Client: The target is thioredoxin from Enterobacterales: MSELKKYDENNFCEIERYSGVSVVRLYADWCAPCRQSDVFFREFARQLPEDIRTGVVNVILAPTLTWKYDIASIPVTLFFRQGQLVKRAYGPKSISELSRDLMGAKDQQAYH

My starting nanobody is: QVQLVESGGGLVQAGGSLRLSCAASGRTFSILSVGWFRQAPGKEREIVGAIFWANDSTYYADSVRGRVTISRDYAQNTVYLQMNSLKPEDTAVYYCAALVILDGVYPGFVRLKTYWGQGTQVTVSS

Predicted starting complex, target first:
């Protein structure tokens, strides 16, 4: 089982410069709902094609990202398209909910 | 609630030094990190650096790296921004900000909020 990539202030530009779709979960180690939902995000990410970037951000170690994206709560899953934030999914999410959100992010014109 | 009050701004000649203070009060036990930001006229607010409450590790933006130091006084709940080798480009209003855990019963998530100080002016003359 491969470990999810960890992003912080030093490497988050890789997400912001990526022309495809990226899915990033924000968490903290002491956050019980984050720990309880971690397995669902890991399983969701494992099944994604190679051209979708996935990763995690520990908000305690990356305060600038928390401020830049105005994060109101954790856990939250952020969906990026062409380096732009297109969706925030607050709270624990099932694999089916994350998959639905991803499909919307991939096709913004047909998203709704 | 967290309240932040900045002080220590003023006029300084280029090459000089200045130390800003950010005094925190209220529910300071809920602070996760404190950051320093600045906003020059006609520009967007930008981060200068931050200190992480749990372990005192620090982050500095590239534009100030090597010229600033952030430190903390636990007894006074005060965060300092020491600025050295100041340049006219450092002229701005400087703000401190606290990233805070909000209290409450929230099944499935933990809420975060940022509280801002009122700002203190730093002017660096050539």
């Amino acid at each position: 089982m491969s470990e999810l990539k960890k992003y912080d202030e030093n490497n988050f530009c890789e997400i912001e410069r990526y022309s495809g779709v990226s899915v990033v979960r924000l968490y903290a180690d002491w956050c019980a709902p984050c720990r309880q939902s971690d397995v669902f995000f890991r399983e969701f990410a494992r099944q994604l094609p190679e051209d979708i970037r996935t990763g995690v951000v520990n908000v305690i170690l990356a305060p600038t990202l928390t401020w830049k994206y105005d994060i109101a709560s954790i856990p939250v899953t952020l969906f990026f398209r062409q380096g732009q934030l297109v969706k925030r999914a607050y709270g624990p999410k099932s694999i089916s909910e994350l998959s639905r959100d991803l499909m919307g992010a991939k096709d913004q014109q047909a998203y709704h | 609630q967290v309240q932040l009050v900045e002080s220590g701004g003023g006029l300084v000649q280029a090459g000089g030094s200045l130390r800003l203070s950010c005094a925190a009060s209220g529910r300071t036990f809920s602070i996760l990190s404190v950051g320093w930001f600045r906003q020059a006229p006609g520009k967007e607010r930008e981060i200068v650096g931050a200190i992480f409450w749990a372990n005192d590790s620090t982050y500095y933006a590239d534009s100030v790296r090597g010229r600033v130091t952030i430190s903390r006084d636990y007894a006074q709940n005060t965060v300092y921004l020491q600025m050295n080798s100041l340049k006219p480009e450092d002229t701005a209003v400087y703000y401190c900000a606290a990233l805070v855990i909000l209290d409450g019963v929230y099944p499935g998530f933990v809420r975060l909020k940022t509280y801002w100080g009122q700002g203190t002016q730093v002017t660096v003359s050539s």

Where does it sit on the target?

Consultant: It covers a largely nonpolar surface of loops and helices. Binder CDR3 lies against target W30, C31 and P33, and binder V110 and L112 form backbone hydrogen bonds with target I74 and A72, respectively. CDR1 and CDR2 meet the target from I60 to T64, while binder F37, I47, A50, L99 and T114 surround target W67.

Numbering is sequential along each chain and follows no antibody scheme. All structures and binding outcomes here are computed predictions, not measurements.

Client: Does S30G impair this nanobody's binding to the target?

Consultant: No, predicted binding is left intact. Neither serine nor glycine at this CDR1 position keeps a steady contact with the target, so there is probably little to lose. The starting design remains the current lead.

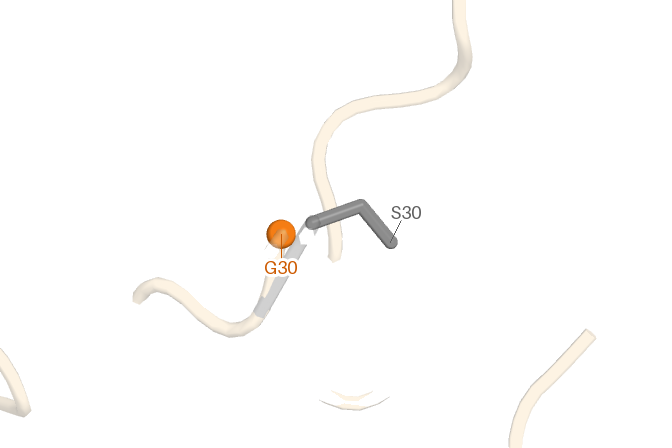
Binder S30G, with the old side chain in gray and the new in orange; target residues, blue in other close-ups, are too distant to be drawn. In every panel, a dashed line is a polar contact in that particular model; some don't hold up in repeat predictions, and the text doesn't count them.

Client: Describe the binding consequence of the A97K variant.

Consultant: Decline, by prediction. Binder A97, at the base of CDR3, only grazes target W67, and lysine finds no steady partner. Elsewhere, binder I47, Y59 and V110 lose touch with target T64, E9 and P33, respectively. A long, charged side chain may fit poorly here and shift the nanobody's seating. Alanine stays.

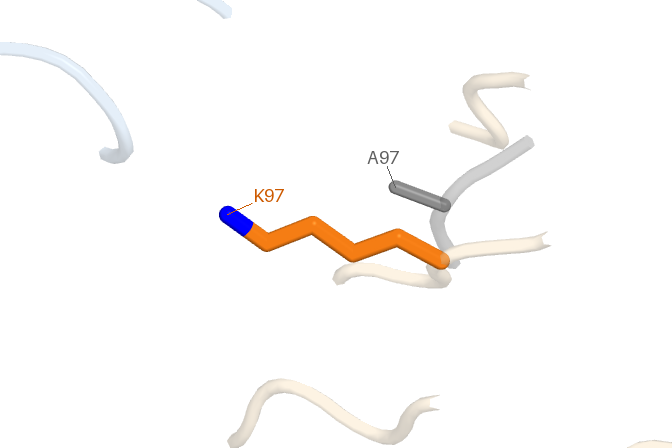
Binder A97K, with no target residue near enough to show.

Client: Does the V110S variant hold on to the target more tightly?

Consultant: Seemingly not; its modelled grip loosens. In CDR3, valine rests against target W30, C31 and P33. Serine keeps the backbone hydrogen bond to target I74 but loses that packing, and binder L32 parts from target I60. The patch appears to want a nonpolar side chain as well as the backbone pairing, so valine stays.

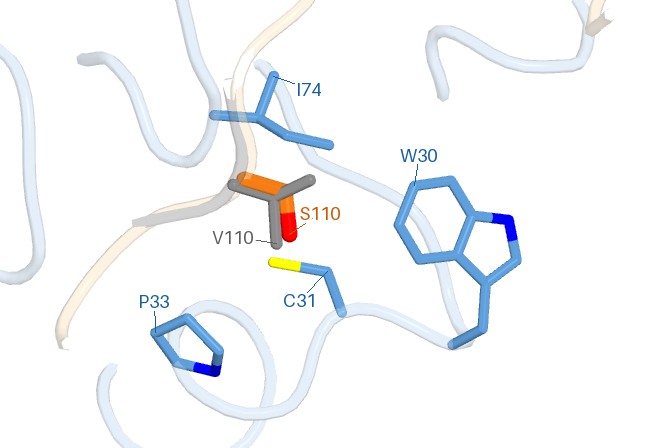
Binder V110S with target W30, C31, P33 and I74.

Client: What does L32F do to the strength of the complex?

Consultant: It is predicted to strengthen it. Leucine at this CDR1 position touches target I60, whereas phenylalanine also reaches target V59 and P63. The broad ring plausibly covers this hydrophobic surface better. The L32F variant becomes the current lead.

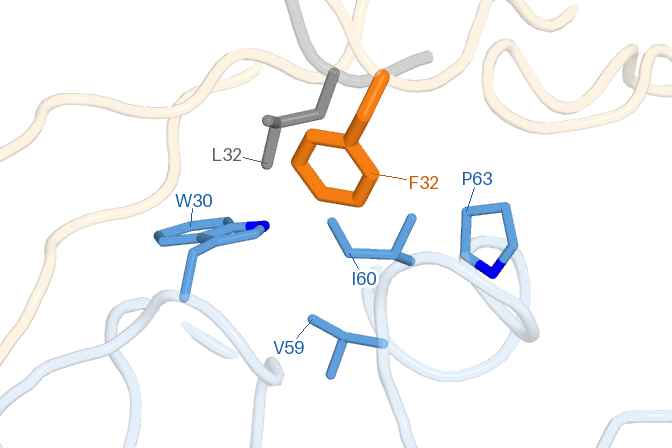
Binder L32F with target W30, V59, I60 and P63.

Client: Will the target be bound less tightly after F52I?

Consultant: No, more tightly, according to the prediction. In CDR2, phenylalanine touches target E9, L61 and P63. Isoleucine keeps L61 and P63 but leaves E9, and binder F32 loses target P63. A compact aliphatic group may fit more comfortably, though the contacts alone don't explain the gain. F52I joins L32F in the current lead.

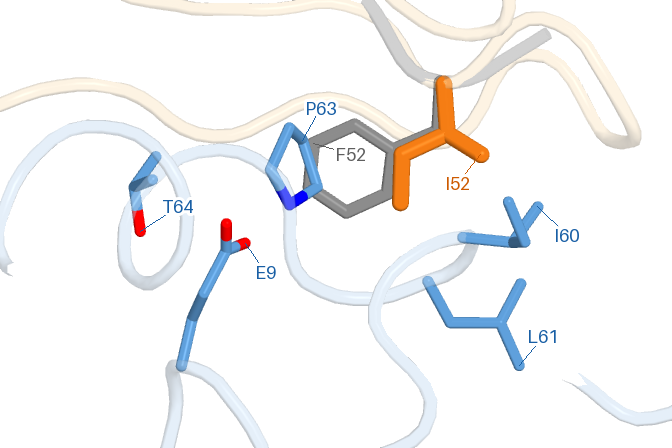
Binder F52I with target E9, I60, L61, P63 and T64.

Client: If the current lead acquires F29S, which direction would binding move?

Consultant: Probably nowhere; the prediction stays flat. Neither residue at this CDR1 position engages the target steadily, which may be why such a large chemical change goes unnoticed. It is not carried forward.

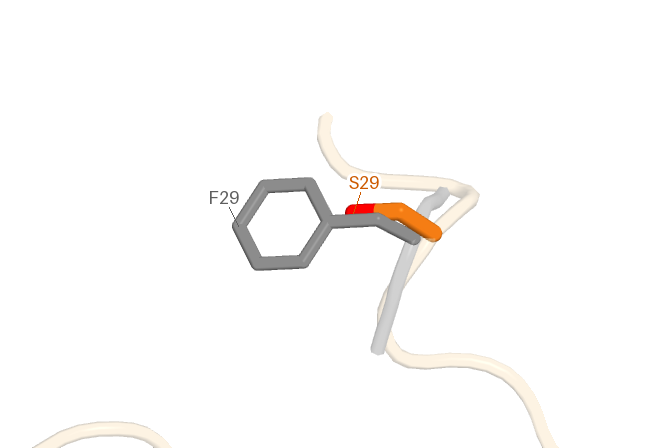
Binder F29S, with no target residue close enough to draw.

Client: Does S33Y impair binding?

Consultant: Yes, predicted binding is impaired. Serine in CDR1 sits against target P63. Tyrosine touches target A62, P63 and W67, and hydrogen bonds to target T66 and the V59 backbone. Binder F32 gains target W30 and binder A50 gains target P63, but binder L99 loses P63. The ring may be crowding its neighbours at a cost the added contacts don't repay. Serine stays.

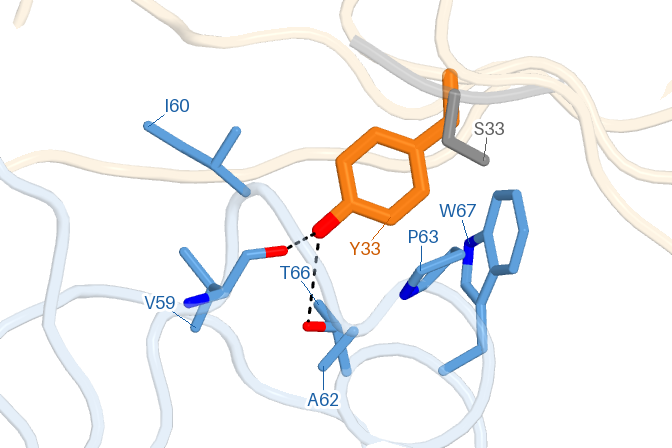
Binder S33Y with target V59, A62, P63, T66 and W67.

Client: What is the consequence of F32M for binding?

Consultant: Decline, as computed. Methionine touches target I60, just as phenylalanine does in the current lead, so the contacts don't account for it. A flexible chain may be a poor substitute for a rigid, flat ring. Phenylalanine stays.

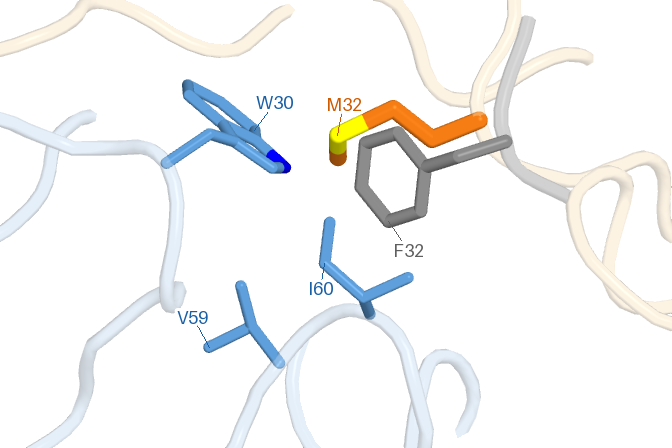
Binder F32M with target W30, V59 and I60.

Client: Does the S33A variant hold the target more tightly?

Consultant: Seemingly not; its predicted grip stays similar. Alanine meets target P63 as serine does, so the hydroxyl looks dispensable. Taken with the tyrosine result, this suggests that small size is what counts here. The current lead keeps serine.

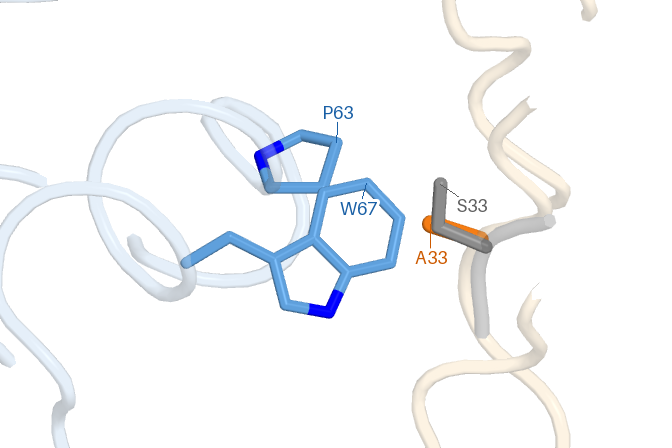
Binder S33A with target P63 and W67.

Client: What does G108Q do to the strength of the complex?

Consultant: Nothing notable in the model. This CDR3 glycine only skims target P33, I74, P75, G91 and P92. Glutamine settles against P92, but that contact, probably at the rim of the site, brings no clear benefit. Glycine stays.

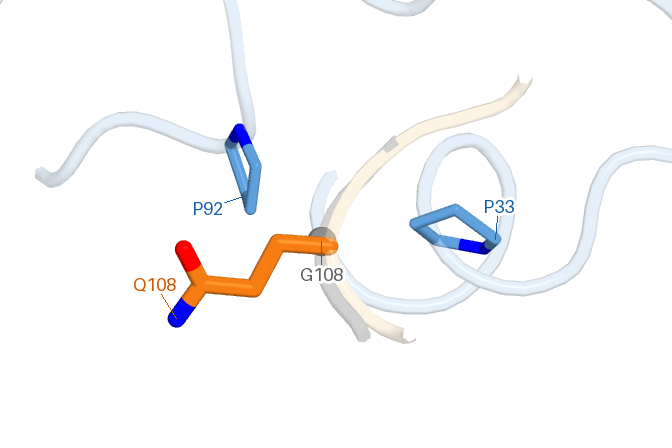
Binder G108Q with target P33 and P92.

Client: Will the target be bound less tightly after F32L?

Consultant: Yes, less tightly, by prediction. This restores the original leucine, and both residues touch target I60, so the contacts don't reveal the cause. Still, the result agrees with L32F and F32M: the ring is preferred, even with binder I52 present. Phenylalanine is retained.

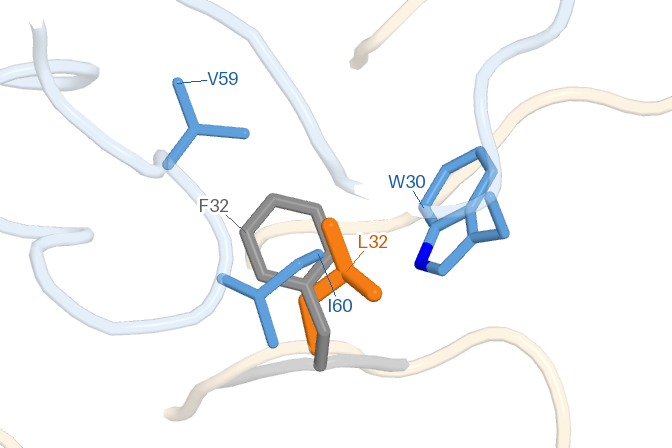
Binder F32L with target W30, V59 and I60.

Client: Suppose the current lead acquires R111K. Which way would binding move?

Consultant: Most likely nowhere; computed binding is level. Arginine and lysine at this CDR3 position both merely brush target A72 and S73. The change preserves the positive charge and the loose contact, and is not adopted.

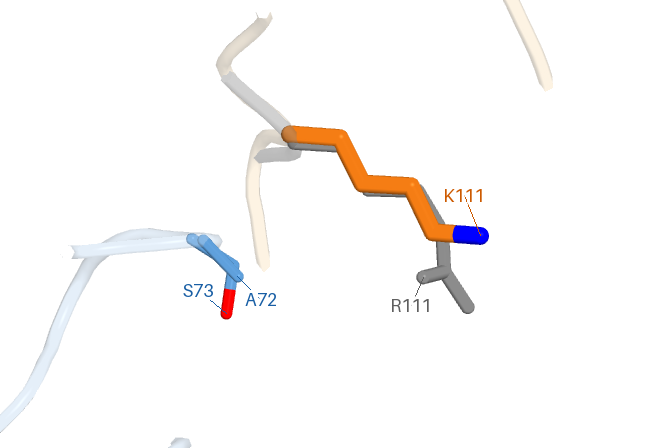
Binder R111K with target A72 and S73.

Client: Does L99Y impair binding to the target?

Consultant: Yes, predicted binding is severely impaired. This CDR3 leucine nestles among target P63, T66 and W67. Tyrosine keeps P63 and W67 but loses T66. Binder W116 gains contact with target W67, yet binder I47 and T114 both lose theirs, including the T114 hydrogen bond. The larger ring seems to disrupt the whole cradle around that tryptophan. Leucine stays.

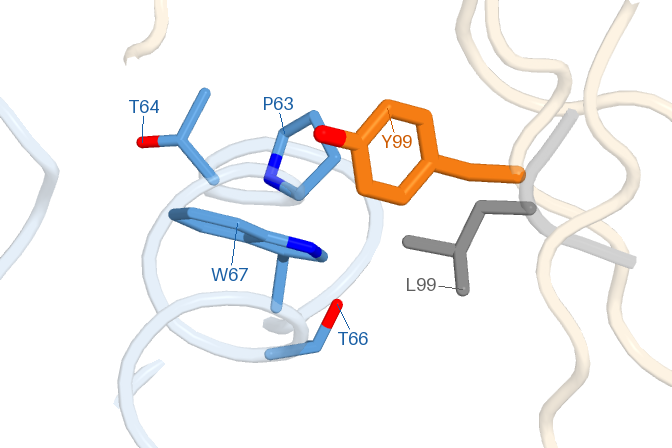
Binder L99Y with target P63, T64, T66 and W67.

Client: Give me a verdict on the effect of I101F on binding.

Consultant: None, as predicted. Isoleucine in CDR3 touches target W30. Phenylalanine adds target V59 and I60, while binder L112 gains packing against target I71 and A72. The wider contact yields no clear advantage, so the current lead is unchanged.

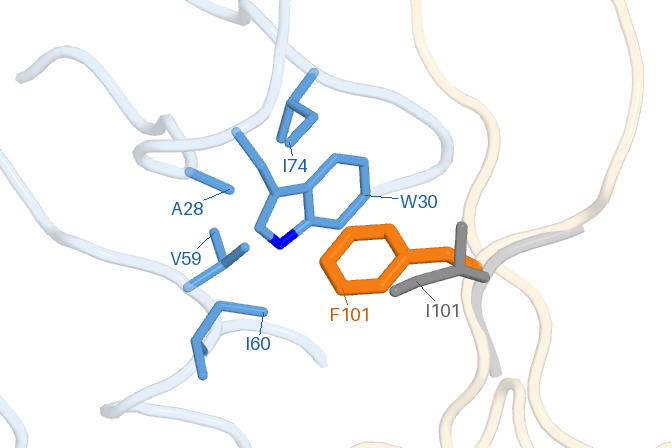
Binder I101F with target A28, W30, V59, I60 and I74.

Client: Does the Y59K variant hold on more tightly?

Consultant: Apparently not; the modelled grip is much the same. Tyrosine in CDR2 leans on target T64. Lysine instead lies against target E9 and hydrogen bonds to target N10, which may be a roughly even trade. Tyrosine stays.

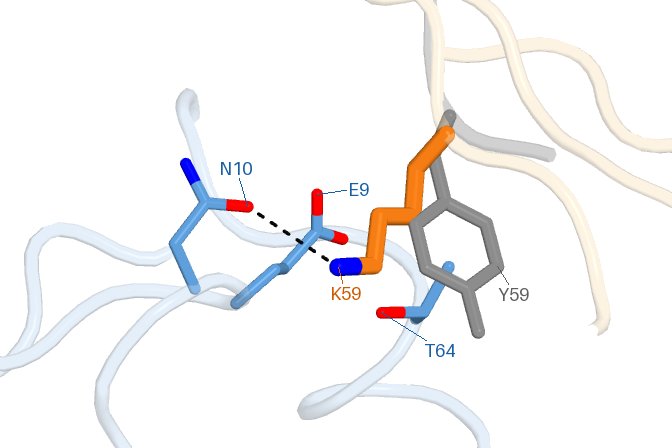
Binder Y59K with target E9, N10 and T64.

Client: How does R111Y affect the strength of the complex?

Consultant: No notable effect is predicted. Where arginine grazes target A72 and S73, tyrosine rests on S73, and binder F109 gains target Y90 and G91. As with lysine, the position appears tolerant. Arginine is kept.

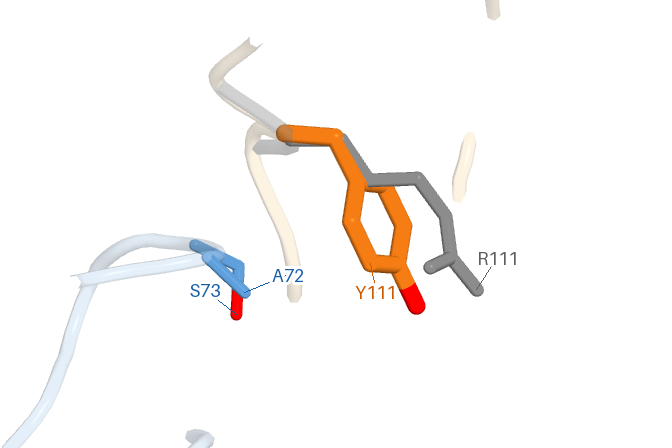
Binder R111Y with target A72 and S73.

Client: Will the target be held less tightly after L99N?

Consultant: Yes, looser binding is expected. Asparagine touches target W67 and hydrogen bonds to it, but gives up leucine's contacts with target P63 and T66. A polar amide seems not to make up for the lost hydrophobic fit. With tyrosine also disfavored, both shape and polarity probably matter, and leucine stays.

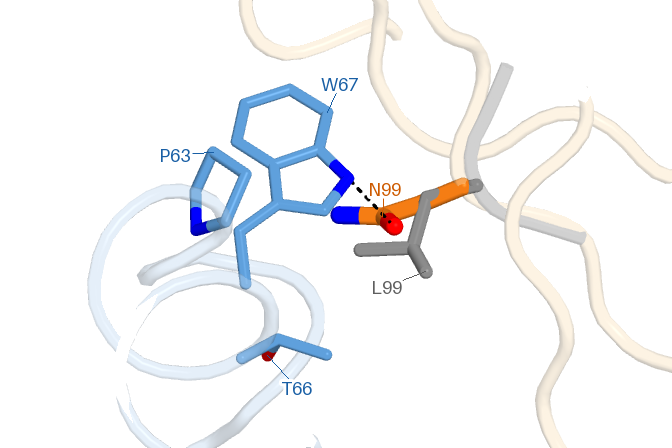
Binder L99N with target P63, T66 and W67.

Client: If the current lead takes on G108Y, where does binding go?

Consultant: Probably nowhere; it is computed to stay flat. Despite its size, tyrosine makes only glancing contact with target P33, P75, G91 and P92, much like glycine. There seems to be room here but little to gain, and the change is dropped.

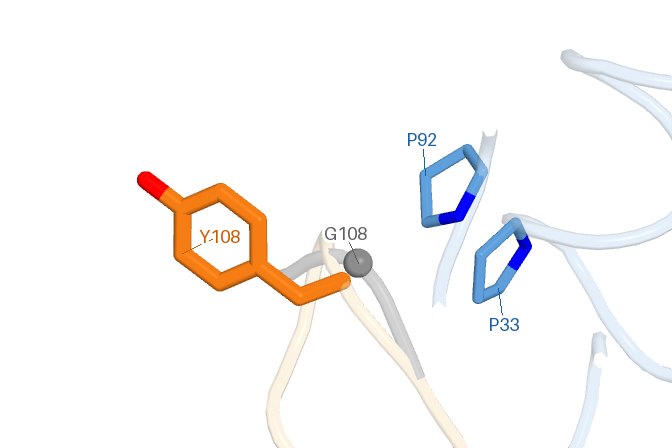
Binder G108Y with target P33 and P92.

Client: Does I101A impair binding?

Consultant: No, it improves predicted binding. Alanine keeps isoleucine's contact with target W30, while binder D103 gains target W30 and binder L112 gains target I71. CDR3 may settle differently around a methyl group. That is tentative, since the larger phenylalanine carries no penalty and also brings the I71 contact, without a gain. I101A enters the current lead.

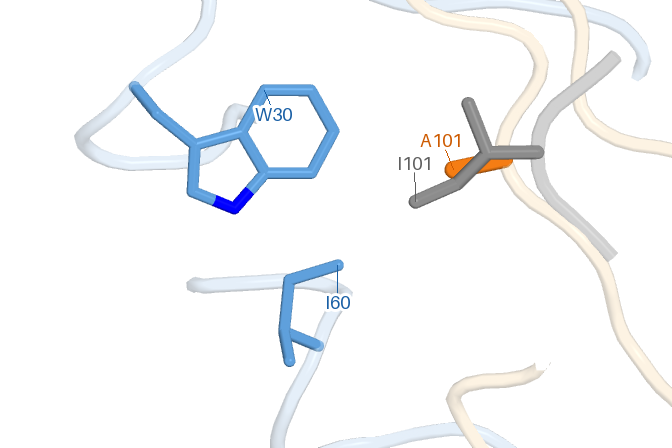
Binder I101A with target W30 and I60.

Client: Which design comes out best overall?

Consultant: The L32F+F52I+I101A variant. It is predicted to bind far better than the starting nanobody, and its interface is modelled with confidence. Its sequence is: QVQLVESGGGLVQAGGSLRLSCAASGRTFSIFSVGWFRQAPGKEREIVGAIIWANDSTYYADSVRGRVTISRDYAQNTVYLQMNSLKPEDTAVYYCAALVALDGVYPGFVRLKTYWGQGTQVTVSS

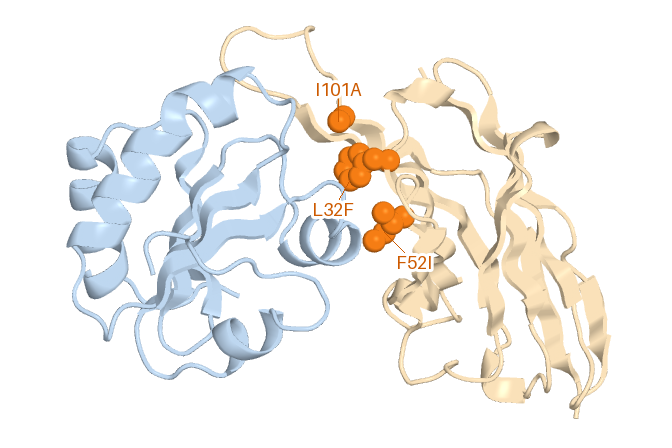
The whole final complex, with the target in pale blue, the binder in pale orange and the side chains that differ from the start as orange spheres.

Client: So what does this target want from a binder?

Consultant: The predictions favor well-fitted nonpolar side chains across the site. Around target P63, T66 and W67, they favor leucine at binder position 99, in a cradle shared with binder F37, I47 and the hydrogen-bonding T114. Along target I60 to P63, they prefer binder phenylalanine at 32 over leucine or methionine, isoleucine at 52 over phenylalanine, and a small serine or alanine at 33.

At target W30, they favor valine at binder position 110 and alanine at 101, with the CDR3 backbone paired to target A72 and I74. Binder positions 29, 30, 59, 108 and 111 tolerate the changes tried, without a clear gain.

The changes to avoid in the binder, by these predictions, are tyrosine at 99 above all, tyrosine at 33, lysine at 97, and small polar replacements at 99 or 110. Extra contacts or hydrogen bonds do not by themselves improve predicted binding; what seems to count is a side chain that fits without unsettling its neighbours.